Side-chain swaps in a nanobody modelled against a Ligilactobacillus salivarius thioredoxin

The target is a thiol reductase thioredoxin from Ligilactobacillus salivarius, a member of a family known for thiol–disulfide exchange. The site spans loops near its pair of active-site-like cysteines and the neighboring helices, and it mixes hydrophobic and charged side chains. Every structure and binding outcome described here is computed, and none is measured.

Target sequence: MYNYFRNYQYKKRIKKCEKLKEISIHQFKDLLNNEKKEFVLLGRPNCIYCRKYLPKIISSLEKNNISAYYLNVEEIPVEEGKEMFDKIKIEWLPSLIWIRSKNKVEILNTYSSSSAISLWLKGTLQLK

Starting nanobody sequence: QVQLVESGGGLVQAGGSLRLSCAASGFTFNIHQMAWYRQAPGKEREWVAAIDVATDSTRYADSVKGRFTISRDNAKNTVYLQMNSLKPEDTAVYYCNVVVFPGGLLYVDYWGQGTQVTVSA

Structure prediction before any mutation:
Amino acid sequence: MYNYFRNYQYKKRIKKCEKLKEISIHQFKDLLNNEKKEFVLLGRPNCIYCRKYLPKIISSLEKNNISAYYLNVEEIPVEEGKEMFDKIKIEWLPSLIWIRSKNKVEILNTYSSSSAISLWLKGTLQLK
Amino acid sequence: QVQLVESGGGLVQAGGSLRLSCAASGFTFNIHQMAWYRQAPGKEREWVAAIDVATDSTRYADSVKGRFTISRDNAKNTVYLQMNSLKPEDTAVYYCNVVVFPGGLLYVDYWGQGTQVTVSA
Repeated sequence: MYNYFRNYQYKKRIKKCEKLKEISIHQFKDLLNNEKKEFVLLGRPNCIYCRKYLPKIISSLEKNNISAYYLNVEEIPVEEGKEMFDKIKIEWLPSLIWIRSKNKVEILNTYSSSSAISLWLKGTLQLK
Repeated sequence: QVQLVESGGGLVQAGGSLRLSCAASGFTFNIHQMAWYRQAPGKEREWVAAIDVATDSTRYADSVKGRFTISRDNAKNTVYLQMNSLKPEDTAVYYCNVVVFPGGLLYVDYWGQGTQVTVSA
């Protein structure tokens, strides 16, 4: 019915990546409220674009020695997350974001080239 | 064309019951979630209850837990809200909400026009 094998491979790739640490919606809300200047990758296993672009994103994090959190939005009840994602203007997946201040984020176009992603990561980290 | 049609609202005395229905049609993507929201005059729209279509898992706002039950008819794409032990504080326009996951979008949702529920003391 749905792509169980591809979803499993996606989840396994997240878990094996030392540069990604999976967090809950509660932990993500804490990051926003406490204005923690961190990178967060948002995705879901049932998103073909998340599965397609994850290897590029992981490679960019590893090559630049930059860590990020991972938030699986598929497991978040819509009523708990939608208002927050609307407020910080997350519309597309996958999204790699930088928490700038309370409820304000910078969003990377993850469909960009690997070099554009690397420039964004390094430039944004300098603002920490 | 997408349609959400609510029905079942009305006037009821405190302690009474009502059953709301919302018939969903015209969707080209699989529905992920069906939900009820409400909006009282002068207040923000608030979530009441939700049901996940794949699992039939249900969730409720604390203010209605134990009094309201969300359910659905799989064959008809219809969601219900059984409201028991109604209070004047439940007075609101009740809205049906349907969420789909199309492609790479985070959420796409649709809203009904609403049905009035009035609970008199």

Residues are numbered sequentially along each chain, not by an antibody scheme. In the starting model, the nanobody's CDR3 loop lies against target residues Arg44 and Ile90 to Leu93 and extends to the helical face bearing Val78, Lys82 and Phe85. CDR1, CDR2 and framework residue Trp47 meet the target around Pro77, Val78 and Glu79. Each round tests one swap against the working design, the best sequence up to that point.

The first round puts glycine in place of Asp56 in CDR2, and predicted binding is essentially unchanged. Neither residue keeps a steady contact with the target, so losing the carboxylate appears to cost nothing at the interface. The working design retains Asp56.

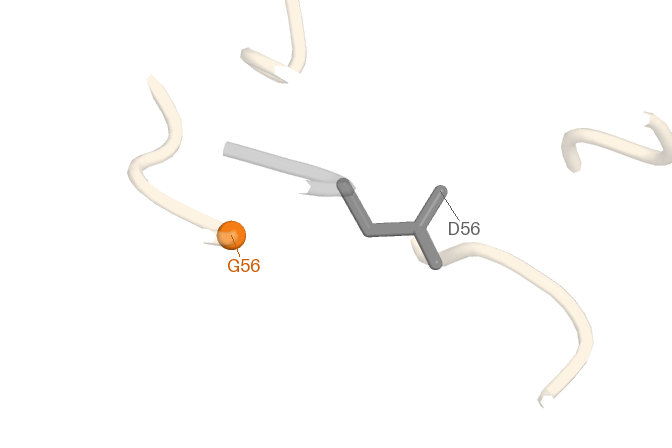
Glycine in place of Asp56, with no target residue near enough to draw; close-ups show the old side chain in gray, the new one in orange and target residues in blue. In every panel, a dashed line is a polar contact in that particular model; a bond that most other predictions lack is treated as absent in the text.

Aspartate in place of Tyr107 in CDR3 is computed to be strongly unfavorable. The tyrosine rests against the target's Val78 and Lys82, whereas the variant cannot be placed on the target with confidence. An acid might seem a natural partner for the lysine, but the result suggests that the ring's broad nonpolar surface matters more here. Tyr107 stays.

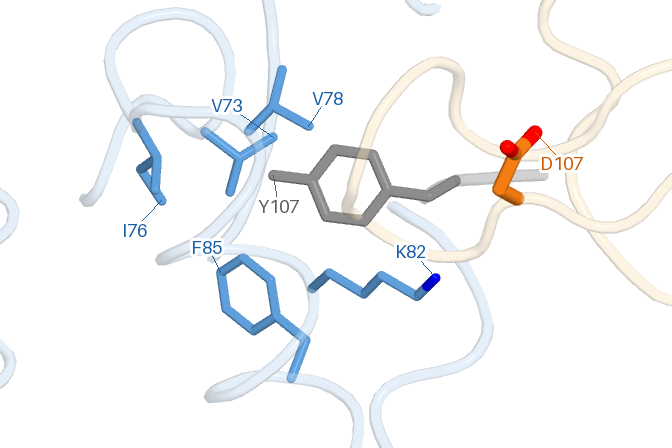
Aspartate in place of Tyr107, with target residues Val73, Ile76, Val78, Lys82 and Phe85.

With glutamate in place of Tyr107, the modelled interaction gets weaker. Again no reliable bound arrangement emerges. Glutamate reaches further than aspartate and is penalized less, but it probably still fails to replace the ring's coverage of target Val78 and Lys82. The swap is not kept.

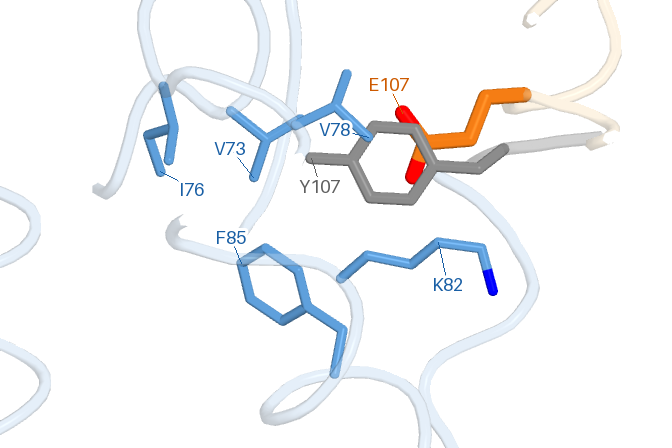
Glutamate in place of Tyr107, laid onto the earlier design's pose, with target residues Val73, Ile76, Val78, Lys82 and Phe85.

Tyrosine in place of Asp109, further along CDR3, is computed to be about neutral. The aspartate forms a salt bridge with target Lys82, while the tyrosine lies against that lysine and Val78. The new packing plausibly makes up for the lost charge pair, and Asp109 remains in the working design.

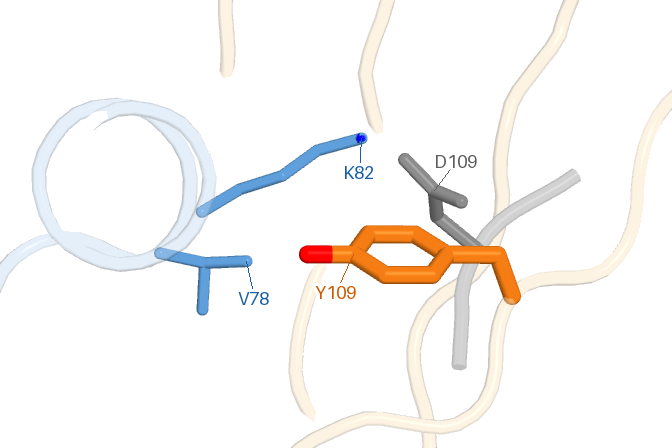
Tyrosine in place of Asp109, with target residues Val78 and Lys82.

In CDR1, isoleucine in place of Gln33 is predicted to weaken binding. The glutamine touches target Val78, and the variant's position on the target is uncertain. Although isoleucine could in principle suit a valine, its branched, nonpolar side chain may fit poorly so near the target's charged Glu79. Gln33 is retained.

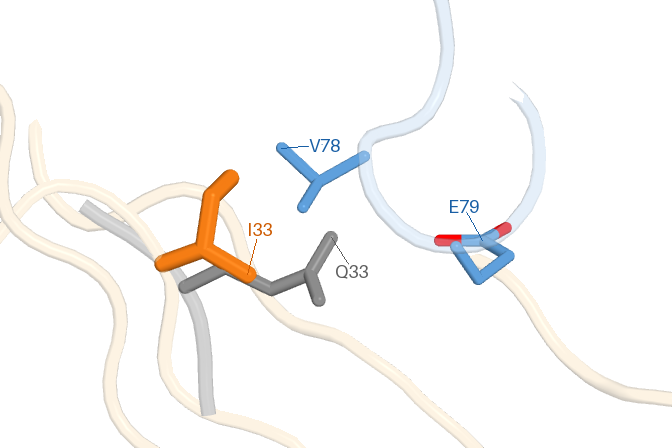
Isoleucine in place of Gln33, with target residues Val78 and Glu79.

The next round puts glutamate in place of Leu106 in CDR3, and the modelled interaction gets much weaker. The leucine nestles among target residues Val73, Phe85, Ile90, Glu91 and Leu93, while its backbone hydrogen-bonds to Arg44 and to the backbone of Glu91. The variant yields no trustworthy complex. Burying a carboxylate in this largely hydrophobic pocket, close to another acid, is the likely cost, and Leu106 stays.

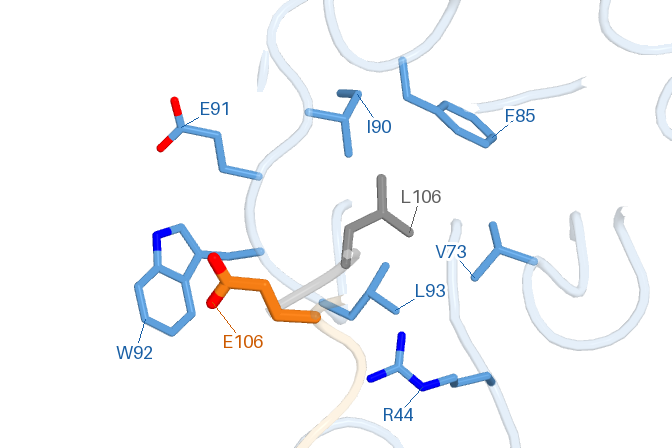
Glutamate in place of Leu106, laid onto the earlier design's pose, with target residues Arg44, Val73, Phe85, Ile90, Glu91, Trp92 and Leu93.

Tryptophan in place of Tyr107 is predicted to strengthen binding. The indole keeps the tyrosine's contacts with target Val78 and Lys82 and also reaches Gly81 and Phe85. Glycine has no side chain and so leaves room on the helix surface, which the larger ring appears to fill. Trp107 enters the working design.

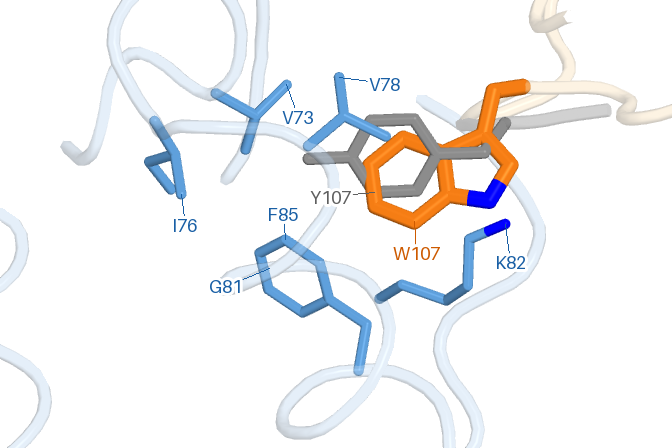
Tryptophan in place of Tyr107, with target residues Val73, Ile76, Val78, Gly81, Lys82 and Phe85.

Isoleucine in place of Leu105 in CDR3 leaves the modelled interaction about as strong as before. Both isomers lean on target Trp92 and make a backbone hydrogen bond to Arg44, so the branching seems to matter little. Elsewhere, the nanobody's Arg59 loses its packing against target Glu79, with no evident net effect. Leu105 is retained.

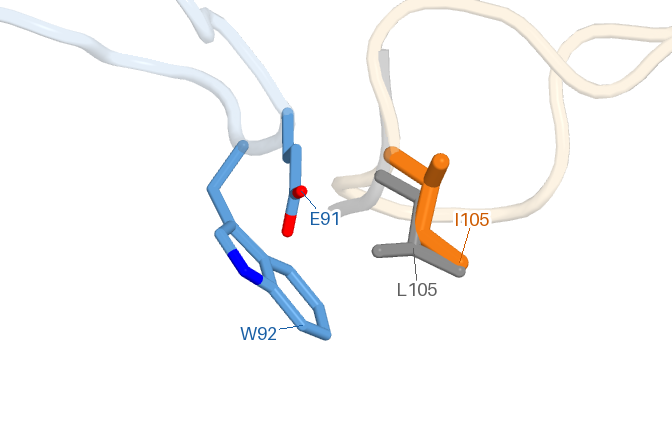
Isoleucine in place of Leu105, with target residues Glu91 and Trp92.

For serine in place of Gln33, the computed effect is negligible. In the current working design the glutamine contacts target Val78 and hydrogen-bonds to Glu79, whereas serine only grazes Val78. Those contacts therefore look dispensable, which suggests that isoleucine's earlier penalty comes from its own shape or nonpolar character. Gln33 stays.

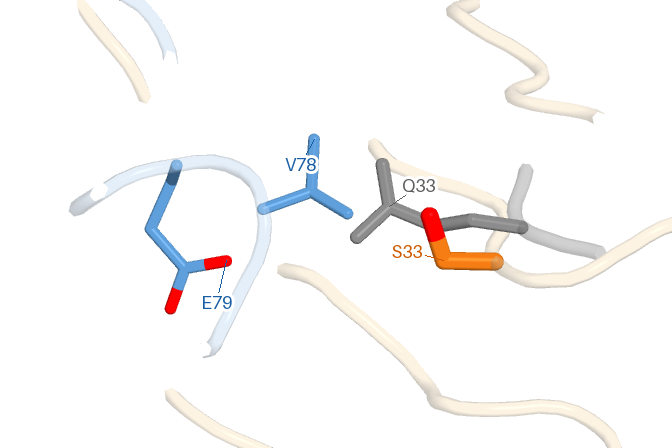
Serine in place of Gln33, with target residues Val78 and Glu79.

Serine in place of Gly103 in CDR3 is computed to be favorable. The glycine only brushes target Arg44, Cys47 and Tyr49, and the serine adds an equally light touch on Ile48. The clearer change is next door, where the backbone of the nanobody's Pro102 gains a hydrogen bond to target Arg44. Serine is less flexible than glycine and may settle the loop into a shape that allows this bond. Ser103 is carried forward.

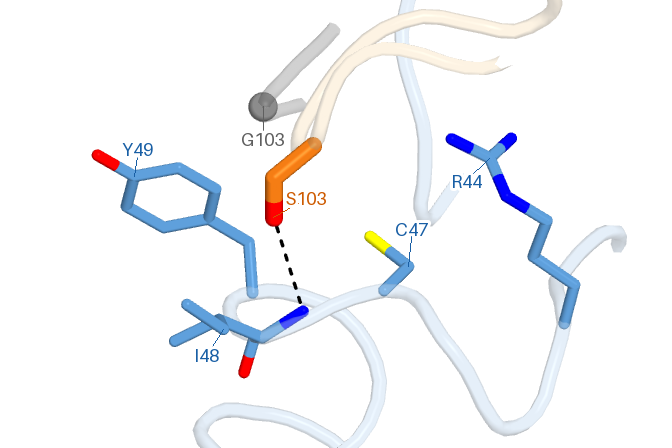
Serine in place of Gly103, with target residues Arg44, Cys47, Ile48 and Tyr49.

Valine in place of Arg59 in CDR2 is predicted to weaken binding sharply. The arginine lies along target Pro77 and Glu79 and forms a salt bridge with the latter; with valine, the prediction does not settle on a dependable binding mode. Valine lacks both the reach and the charge, and this swap cannot separate the two. Arg59 remains.

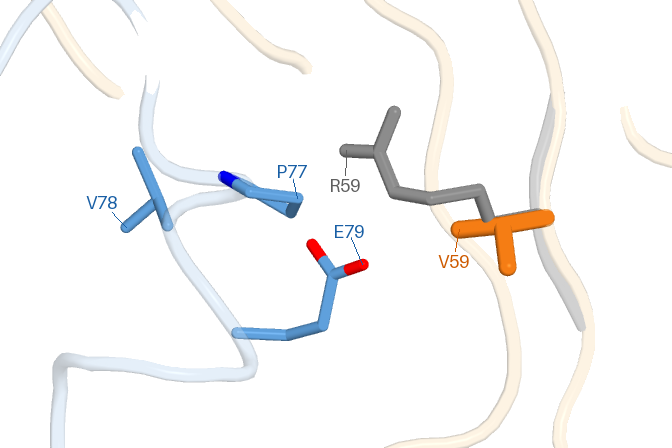
Valine in place of Arg59, laid onto the earlier design's pose, with target residues Pro77, Val78 and Glu79.

When asparagine is put in place of Asp109, the modelled interaction gets far weaker. The salt bridge to target Lys82 gives way to a marginal contact. Read alongside the tyrosine result, obtained on an earlier working design, this suggests that the position needs either a charge pair or substantial packing, and asparagine supplies neither. Asp109 is kept.

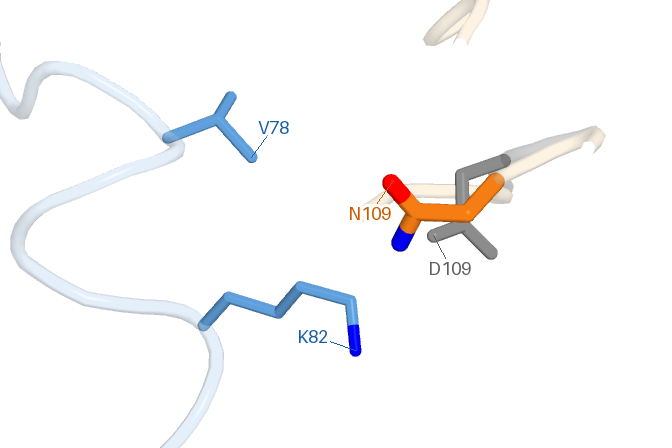
Asparagine in place of Asp109, with target residues Val78 and Lys82.

Phenylalanine in place of Trp107 is computed to be unfavorable. Of the tryptophan's contacts with target Val78, Gly81, Lys82 and Phe85, the smaller ring preserves only the one with Lys82. Aromatic character alone seems insufficient, and the breadth of the ring appears to count. Trp107 stays.

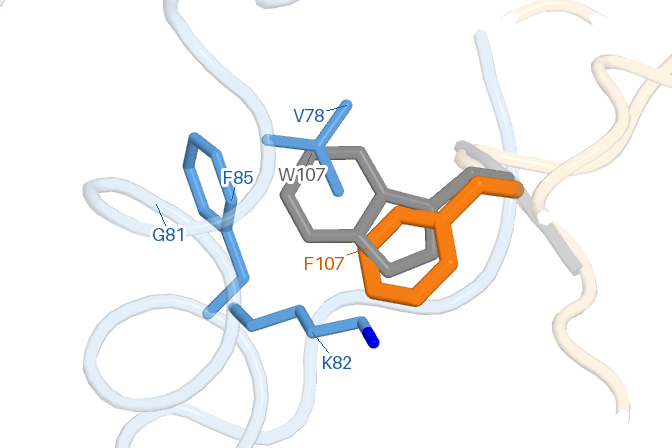
Phenylalanine in place of Trp107, with target residues Val78, Gly81, Lys82 and Phe85.

With alanine in place of Phe101 in CDR3, the modelled interaction gets stronger. The phenyl ring sits against target Arg44 and Val78, while the alanine instead hydrogen-bonds to Arg44 through its backbone. The nanobody's Trp107 also gains contact with target Ile76, although Leu106 no longer presses against Glu91. Removing the ring may relieve crowding and let the loop seat more closely. Ala101 joins the working design.

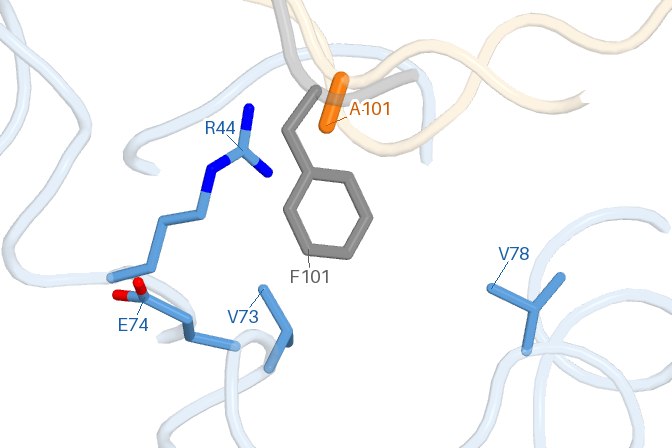
Alanine in place of Phe101, with target residues Arg44, Val73, Glu74 and Val78.

Tryptophan in place of Gly104 in CDR3 is predicted to weaken binding. The backbone hydrogen bond to target Leu93 survives and the indole adds contacts with Tyr49 and Trp92, but the nanobody's Ser103 loses the packing against Tyr49 that it has in the working design. The contacts do not fully explain the result; the ring may displace its neighbor or strain a turn suited to glycine. Gly104 is retained.

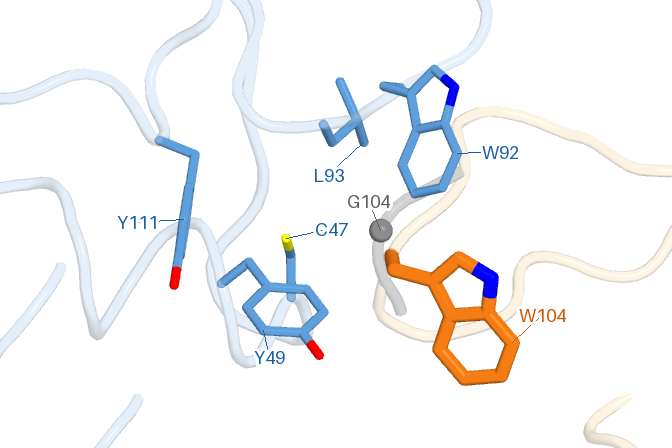
Tryptophan in place of Gly104, with target residues Cys47, Tyr49, Trp92, Leu93 and Tyr111.

The best design overall carries alanine in place of Phe101, serine in place of Gly103 and tryptophan in place of Tyr107. It is predicted to bind far more strongly than the starting nanobody, with moderate confidence in the modelled interface.

Final nanobody sequence: QVQLVESGGGLVQAGGSLRLSCAASGFTFNIHQMAWYRQAPGKEREWVAAIDVATDSTRYADSVKGRFTISRDNAKNTVYLQMNSLKPEDTAVYYCNVVVAPSGLLWVDYWGQGTQVTVSA

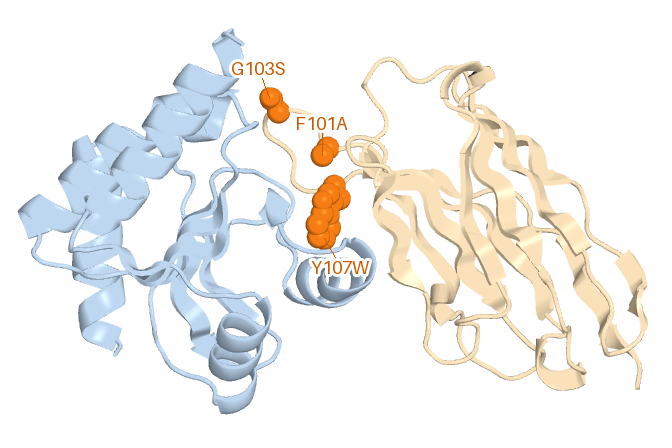
The whole final complex, with the target in pale blue, the nanobody in pale orange and the side chains that differ from the start as orange spheres.

The predictions favor a binder anchored by hydrophobic CDR3 side chains. Leu106 fills the target pocket of Val73, Phe85, Ile90 and Leu93, and position 107 does best with a broad indole spanning Ile76, Val78, Gly81, Lys82 and Phe85. Either leucine or isoleucine serves at 105 against target Trp92. Small residues are favored earlier in the loop, where the backbone hydrogen-bonds to target Arg44 and Leu93: alanine at 101, glycine at 104, and serine at 103, which in the final model touches Tyr49 and hydrogen-bonds to the backbone of Ile48.

Around this core, the predictions favor arginine at 59 opposite target Glu79 and aspartate at 109 opposite Lys82, with tyrosine a comparable alternative at 109. Position 33 accepts polar glutamine or serine, and position 56 tolerates loss of its side chain. The choices to avoid, by these predictions, are acids at 106 or 107, phenylalanine at 107, bulky rings at 101 or 104, isoleucine at 33, and swaps at 59 or 109 that give up a salt bridge without adding packing in return.